# Shaping a nanobody against a manganese transport regulator

The site on this manganese transport regulator, from the Terrabacteria group, poses a problem of mixed chemistry. Its largely helical surface sets aromatic rings and a methionine among charged and amide side chains. A binder has to bury the greasy parts while replacing the hydrogen bonds that the polar groups make with water.

Target sequence: MHLSDFHTFRGYEILDREKKKLTPSMEDYMEMIYRLCMNSPYVRMNQLAEKLNVRTSSSTKIVQKLNALDLVHYEKYGLIELSEKGKILGEYLYHRHHVIERFLELIGNQGSVLKDTELIEHYIRPELLHHLECFNAFMNQNKDIKERYEAFIDKEMNQH

Starting nanobody: QVQLVESGGGSVQAGGSLRLSCAASGRTSSINAMAWFRQAPGKERENVAVIKTSDGSTYYAESVKGRFTISRDNAKNTVYLQMNSLKPEDTAVYYCAALTYPPSNPMSILYYDYWGQGTQVTVSS

Computed backbone of the complex, before any changes:
């Protein structure tokens, strides 16, 4: 396995074990909870629902499922906290999102990079994700090659 | 986007000191760690030192522990590498790098999306 570090590999293992029980929507919740936990040890249900642009009743239902999987800790009327397992999975999902978003930016995606990232991220296998990660690193570390690619794309896109 | 510009490179005799600077501009609030990497001719680029923006935690490659110190001036969005007791094997192009998400291991080169142009450090015997 050519994953980038130990925590990314552990996150993949958790995702693989829970694959049958985790929907793309549940993955989006785990990623958002992880993002919100960067600024605070706890997440409020209304804060989460607002960020995900969903009803609070919908977010409560999903968070209860995540709690049953020991991915978050949530008590009635309380705050949402990541479990140890949830932190590891959330980190992987955030990393996956970041790698794909950067890849789409680097290849010159003219549309909404965020929208396209969200459409495909749930279906990118770890081996492919690692190749995208390596591509990003290579391009980011080789400015001359990156500039040559950008010039090529500009020419191709501006041919009328 | 984050832009990084290194300065402070140059030539020095073995045993000497140099201080590298890296100024960050653009979306600097998104930076979660800044690092120094180096690449000697014919070798792979390697991590030298990391500083996290969240708590100021530092990490060092074994080959530079006790000789190099990474520090940060948050007001100026600038990171420094104080290099003391320099050796010929420290000769390399030194790159500043930044990452914008909180990895569990900030030493991995694969997490760094933003890089400076590099500054040459030459240590003569």
């Amino acid at each position: 396995m050519h994953l980038s570090d130990f925590h990314t590999f552990r996150g993949y293992e958790i995702l693989d074990r829970e694959k049958k029980k985790l929907t793309p929507s549940m993955e989006d919740y785990m990623e958002m909870i992880y993002r919100l936990c960067m600024n605070s040890p706890y997440v409020r249900m209304n804060q989460l629902a607002e960020k995900l642009n969903v009803r609070t009743s919908s977010s409560t239902k999903i968070v209860q499922k995540l709690n049953a999987l020991d991915l978050v800790h949530y008590e009635k009327y309380g705050l949402i906290e990541l479990s140890e397992k949830g932190k590891i999975l959330g980190e992987y999902l955030y990393h996956r999102h970041h790698v794909i978003e950067r890849f789409l930016e680097l290849i010159g995606n003219q549309g909404s990079v965020l929208k396209d990232t969200e459409l495909i991220e749930h279906y990118i296998r770890p081996e492919l994700l690692h190749h995208l990660e390596c591509f990003n690193a290579f391009m980011n570390q080789n400015k001359d090659i990156k500039e040559r690619y950008e010039a090529f794309i500009d020419k191709e896109m501006n041919q009328h | 986007q984050v832009q990084l510009v290194e300065s402070g490179g140059g030539s020095v005799q073995a045993g000497g000191s140099l201080r590298l600077s890296c100024a960050a501009s653009g979306r600097t609030s998104s930076i979660n760690a800044m690092a120094w990497f180096r690449q000697a001719p014919g070798k792979e680029r390697e991590n030298v030192a990391v500083i996290k923006t969240s708590d100021g935690s530092t990490y060092y490659a074994e080959s530079v522990k006790g000789r190099f110190t990474i520090s940060r001036d948050n007001a100026k969005n600038t990171v420094y590498l104080q290099m003391n007791s320099l050796k010929p094997e420290d000769t390399a192009v030194y790159y500043c790098a930044a990452l914008t998400y909180p990895p569990s291991n900030p030493m991995s080169i694969l997490y760094y999306d933003y890089w400076g142009q590099g500054t040459q450090v030459t240590v003569s015997s």

The nanobody begins by meeting the target mainly through CDR3. Numbering runs sequentially along each chain and follows no antibody scheme. Every structure and binding verdict here comes from computation rather than experiment. Each variant is built on, and compared with, the best design so far, called the working design.

## 1. Positions 101, 104 and 109

Tyrosine 101 goes to aspartate, serine 104 to asparagine and isoleucine 109 to valine. On the target, the tyrosine lies against Tyr94, His95 and His98, the serine meets His7 and Glu91, and the isoleucine rests on Gln141. If these mutations are introduced, the predicted verdict is severe impairment. No reliable complex emerges. Trading a packed ring for a charge looks costly, but the three effects cannot be separated.

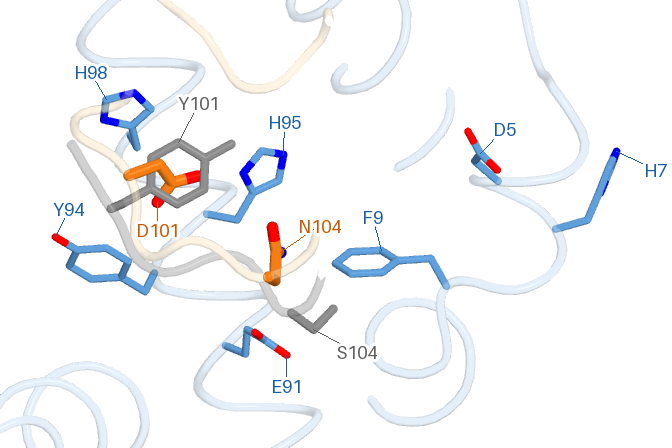
Tyrosine 101 to aspartate and serine 104 to asparagine, with old side chains gray, new ones orange, and target residues including Glu91, Tyr94 and His95 blue. In every panel, a dashed line is a polar contact in that particular model; the text goes by what most predictions agree on, which may be fewer bonds.

## 2. Position 104

Serine 104, which touches target His7 and hydrogen-bonds to Glu91 through both backbone and side chain, goes to threonine. In this binder, the mutation has no appreciable effect on predicted binding, so serine stays. Threonine makes the same contacts, presumably because it keeps the hydroxyl.

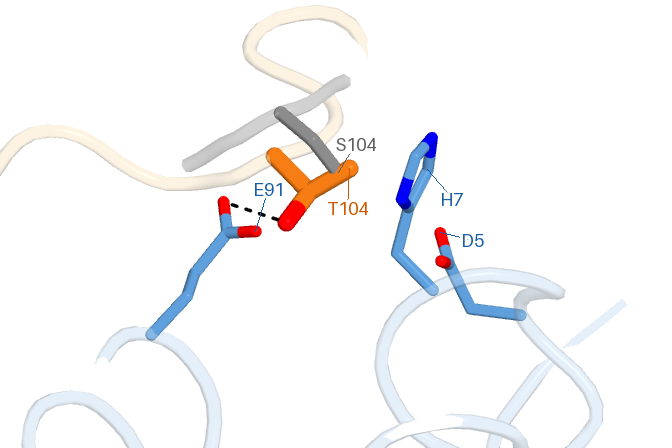
Serine 104 to threonine, beside target Asp5, His7 and Glu91.

## 3. Position 102

Proline 102, nestled against target Met38 and Tyr94, goes to asparagine. In the model, this variant seems to bind more strongly, and it becomes the working design. The packing gives way to a hydrogen bond from the binder's backbone to target Tyr94. Proline restricts the chain and lacks an amide hydrogen, so the gain may come from freeing the backbone.

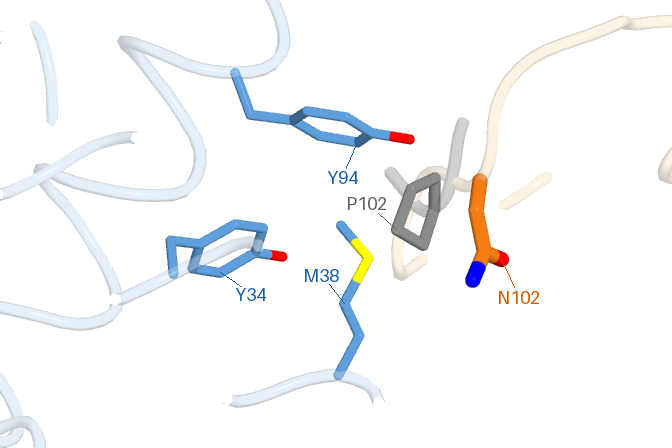
Proline 102 to asparagine, with target Tyr34, Met38 and Tyr94.

## 4. Position 110

The binder's Leu110 leans on target Glu133. Binding is computed for leucine 110 to methionine, which neither helps nor hurts, and leucine remains. The longer, flexible chain also reaches target Ser4, Cys134 and Ala137, and the backbone of binder Asp113 gains a hydrogen bond to target Arg102. The contacts do not explain why this brings no benefit.

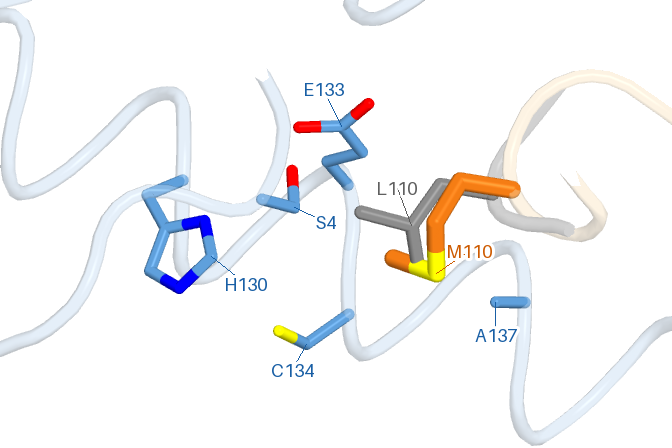
Leucine 110 to methionine, near target Ser4, Glu133, Cys134 and Ala137.

## 5. Position 113

Aspartate 113 goes to phenylalanine. The aspartate hydrogen-bonds to target His98, lies against Arg102 and bonds through its backbone to Asn140. Predicted binding strength is far lower than for the working design, and the nanobody cannot be placed with confidence. A bulky, nonpolar ring probably cannot replace a small carboxylate among these polar partners.

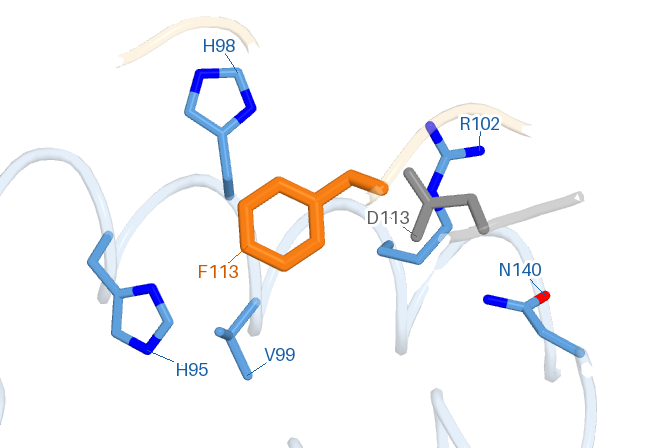
Aspartate 113 to phenylalanine, among target His98, Arg102 and Asn140.

## 6. Position 101

Tyrosine 101 goes to serine. The ring covers target Tyr94, His95 and His98, with a hydrogen bond to His95. If serine is introduced, the computed verdict is impairment, and the variant is dropped. Of those partners serine reaches only His98, while binder Asn102 shifts its backbone bond from target Tyr94 to Tyr34 and picks up Met38. Lost aromatic packing is the likely cost.

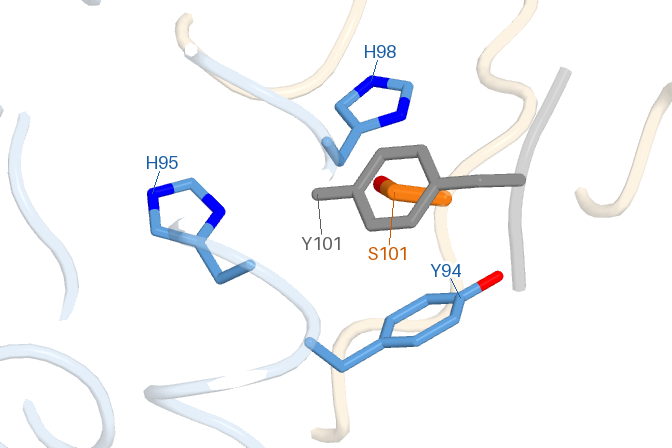
Tyrosine 101 to serine, facing target Tyr94, His95 and His98.

## 7. Position 103

Proline 103, which only grazes target Glu91, goes to asparagine. When introduced, this mutation impairs predicted binding, so proline stays. Asparagine merely brushes target Glu91 and His95, and binder Leu110 loses its hold on target Glu133. That distant effect suggests this proline helps shape the loop.

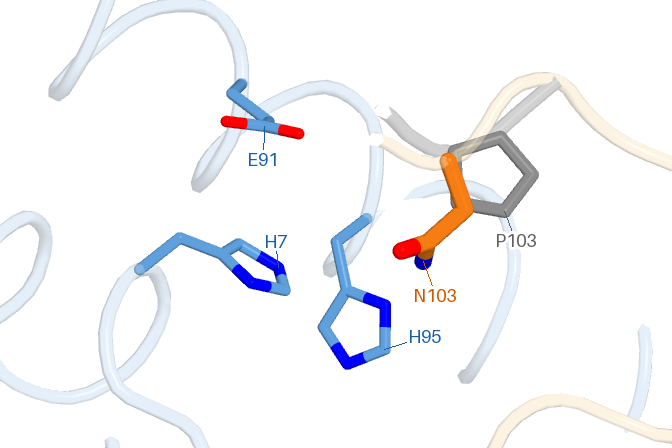
Proline 103 to asparagine, near target His7, Glu91 and His95.

## 8. Position 112

Tyrosine 112, in marginal contact with target Asn140, goes to glutamine. The modelled variant seems to bind far less strongly than the working design. It finds no convincing orientation, which so faint a contact hardly explains. The ring may instead brace CDR3 from within the nanobody.

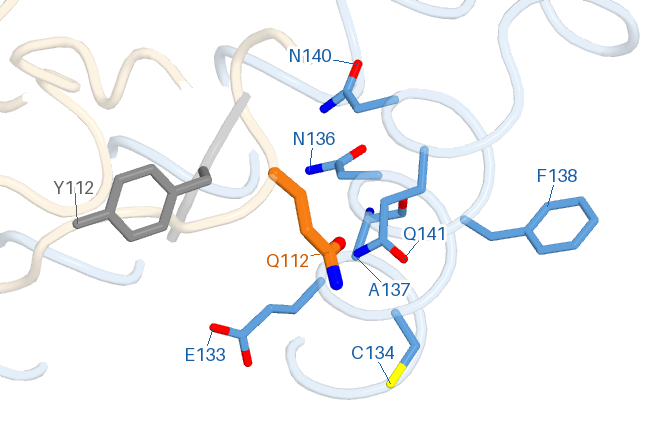
Tyrosine 112 to glutamine, laid onto the earlier design's pose near target Ala137, Asn140 and Gln141.

## 9. Position 101

The binder's Tyr101 spans target Tyr94, His95 and His98. Binding is evaluated for tyrosine 101 to tryptophan, which is predicted to help and is carried forward. The indole keeps the same packing partners and moves the hydrogen bond from His95 to His98. Its broader face probably covers these rings better while still offering a donor.

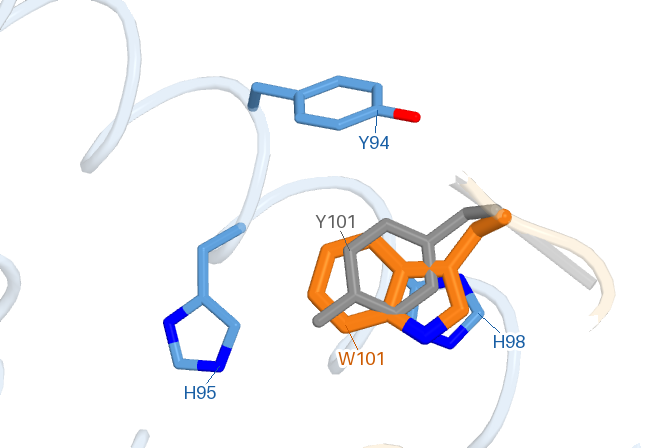
Tyrosine 101 to tryptophan, facing target Tyr94, His95 and His98.

## 10. Positions 101, 102 and 108

Tryptophan 101 goes to tyrosine, asparagine 102 to proline and serine 108 to asparagine. The tryptophan sits on the target's ring cluster, Asn102 now meets target Met38 as well as Tyr94, and the serine has no consistent partner. Computed binding strength seems lower than for the working design, which stands.

The restored residues resume their original contacts, binder Asn108 hydrogen-bonds to the backbone of target Ser4, and binder Ser104 regains target His7. Undoing two favorable mutations probably outweighs these additions.

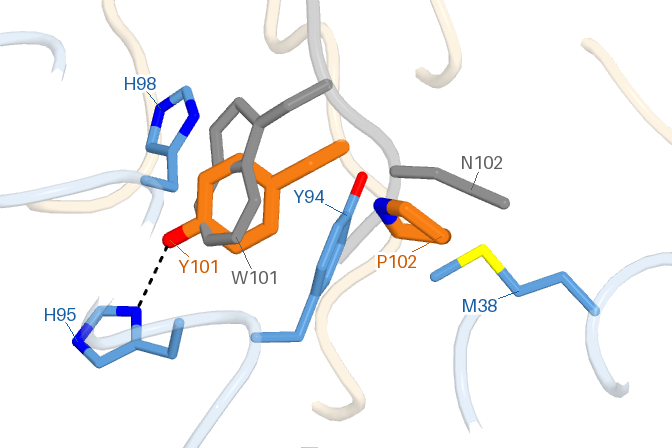
Tryptophan 101 to tyrosine and asparagine 102 to proline, with target Met38, Tyr94, His95 and His98.

## 11. Positions 101, 109 and 113

Tryptophan 101 goes to tyrosine, isoleucine 109 to alanine and aspartate 113 to tyrosine. On the target, the first covers the ring cluster, the second touches Gln141, and the third bonds to His98 and forms a salt bridge with Arg102. If all three are introduced, the predicted verdict is a large impairment. No trustworthy complex forms. Losing the carboxylate is a plausible cause, given variant 5, though the other mutations may contribute.

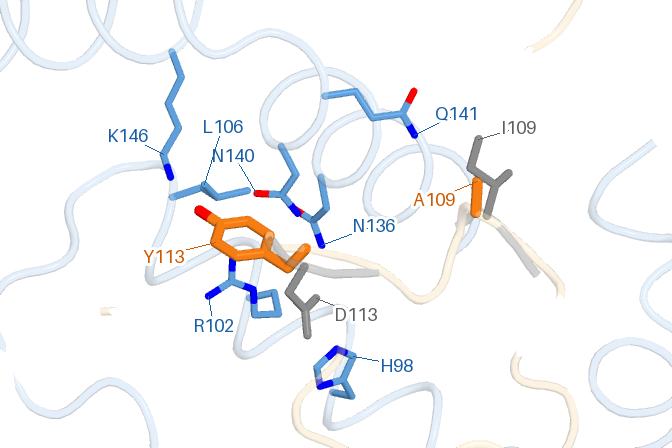
Aspartate 113 to tyrosine and isoleucine 109 to alanine, overlaid on the earlier pose near target His98, Arg102 and Gln141.

## 12. Position 101

Tryptophan 101, lying across target Tyr94, His95 and His98, goes to valine. In this binder, the mutation greatly impairs modelled binding and is discarded. The docking becomes uncertain. Hydrophobicity alone appears insufficient, since a short, branched chain offers neither a flat face nor a hydrogen bond.

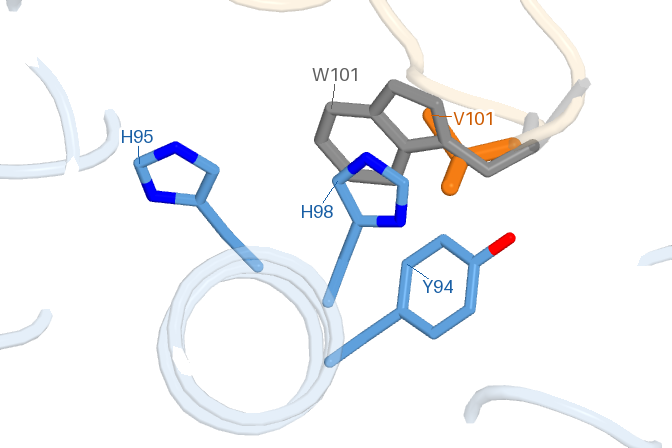
Tryptophan 101 to valine, placed on the earlier pose beside target Tyr94, His95 and His98.

## 13. Positions 102, 108 and 110

Asparagine 102 goes to arginine, serine 108 to asparagine and leucine 110 to methionine. Beforehand, Asn102 contacts target Met38 and Tyr94, the serine has no regular partner, and the leucine touches target Glu133. This variant seems, by prediction, to bind more strongly, and all three mutations enter the working design.

The new arginine keeps the Met38 packing and the backbone bond to Tyr94, and reaches out to hydrogen-bond with target Asn39. The methionine spreads over target Glu133, Cys134 and Ala137, while the new asparagine only skims Ser4. Binder Asp113 gains hydrogen bonds to target Asn140 and, through its backbone, target Arg102. Methionine alone was neutral in an earlier background, but the credit here belongs to the combination.

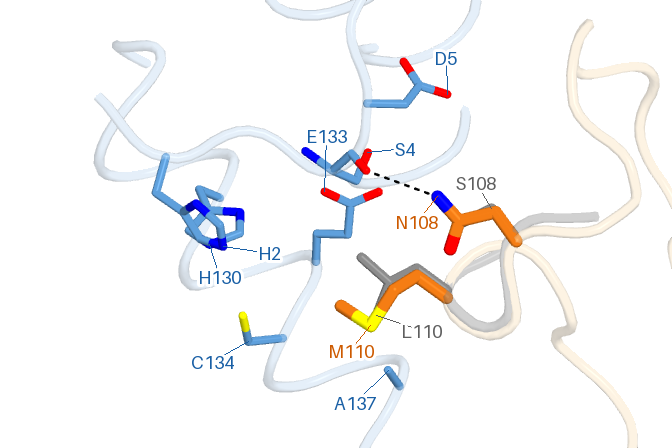
Leucine 110 to methionine and serine 108 to asparagine, with target Ser4, Glu133, Cys134 and Ala137.

## 14. Position 112

The binder's Tyr112 scarcely reaches target Asn140. Binding is computed for tyrosine 112 to isoleucine, which hurts it badly, so tyrosine stays. The model yields no dependable arrangement. With both a polar and an aliphatic replacement faring poorly, the ring's shape may be what the loop needs.

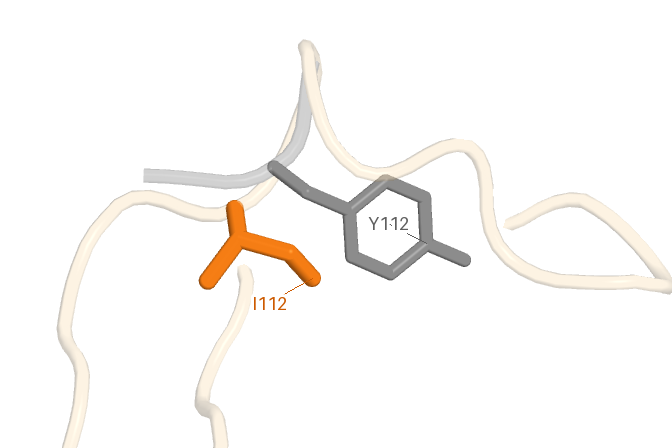
Tyrosine 112 to isoleucine, with no target residue close enough to be drawn.

## 15. Positions 101, 104 and 112

Tryptophan 101 goes to histidine, serine 104 to leucine and tyrosine 112 to tryptophan. The old residues respectively cover the target's ring cluster, hydrogen-bond to its Glu91 and graze its Asn140. Expected binding strength is far below that of the working design, and the binding mode is unresolved. A smaller ring, a lost hydroxyl or crowding in the loop could each be responsible.

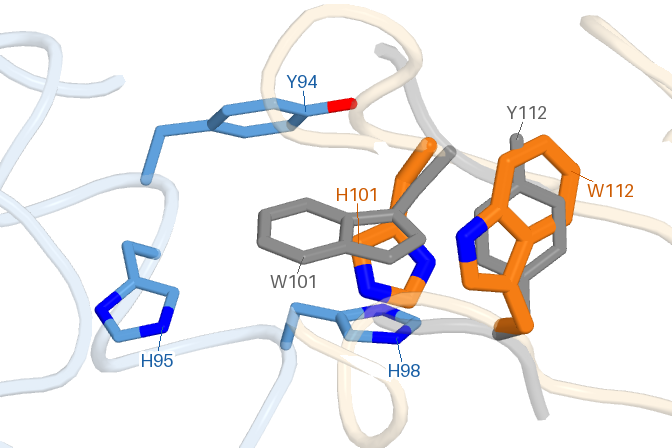
Tryptophan 101 to histidine and tyrosine 112 to tryptophan, superposed on the earlier pose with target Tyr94, His95 and His98.

## 16. Positions 101, 104 and 113

Tryptophan 101 goes to tyrosine, serine 104 to glutamine and aspartate 113 to methionine. On the target, the tryptophan engages the ring cluster, the serine Glu91, and the aspartate His98, Arg102 and Asn140. If these mutations are made, the computed verdict is a steep loss of binding. There is no credible complex to inspect. The result fits a need for aspartate at 113 without isolating it.

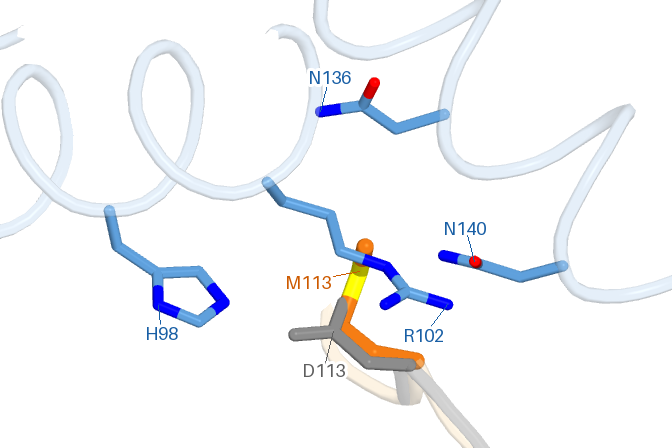
Aspartate 113 to methionine, laid onto the earlier pose among target His98, Arg102 and Asn140.

## 17. Position 111

Tyrosine 111, which hydrogen-bonds to target Asp5 and rests against His95, goes to phenylalanine. When introduced, this mutation leaves predicted binding essentially unchanged, and tyrosine is retained. Phenylalanine makes only glancing contact with target Asp5, His95 and Glu133. The hydroxyl's bond may be worth little more than the bond to water it replaces.

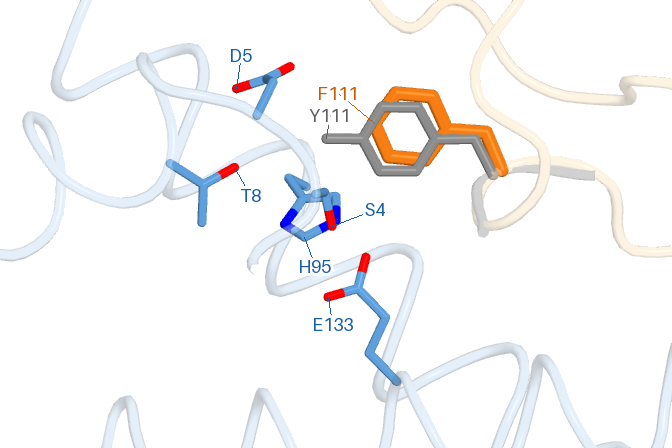
Tyrosine 111 to phenylalanine, near target Asp5, His95 and Glu133.

## What this target wants from a binder

The best design overall is variant 13, carrying tyrosine 101 to tryptophan, proline 102 to arginine, serine 108 to asparagine and leucine 110 to methionine. It is predicted to bind far better than the starting nanobody, with a confidently modelled interface.

Final nanobody: QVQLVESGGGSVQAGGSLRLSCAASGRTSSINAMAWFRQAPGKERENVAVIKTSDGSTYYAESVKGRFTISRDNAKNTVYLQMNSLKPEDTAVYYCAALTWRPSNPMNIMYYDYWGQGTQVTVSS

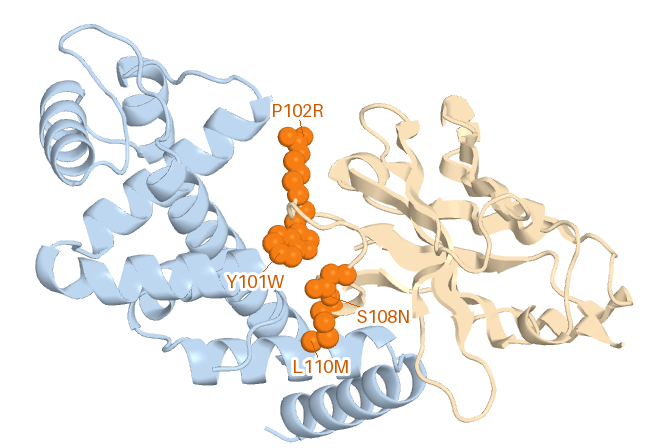
The whole final complex, with the target pale blue, the binder pale orange and side chains that differ from the start as orange spheres.

The predictions favor a broad aromatic side chain at binder position 101, with tryptophan the best tried, across target Tyr94, His95 and His98. They also favor aspartate at 113, among target His98, Arg102 and Asn140. At binder position 102 they prefer a backbone free to hydrogen-bond to target Tyr94, as with asparagine or arginine. A small hydroxyl side chain at 104 suits target Glu91.

Binder position 110 accepts leucine or methionine, and 111 tyrosine or phenylalanine, while the separate worth of Asn108 and Ile109 is untested. Framework residues Arg45, Trp115 and Gln117 complete the modelled interface around target Asn140, Gln141 and Lys143.

The predictions argue against small side chains at 101, bulky uncharged ones at 113, and replacing the binder's Pro103 or Tyr112. Those two hardly meet the target, yet they may hold CDR3 in the shape its other contacts depend on.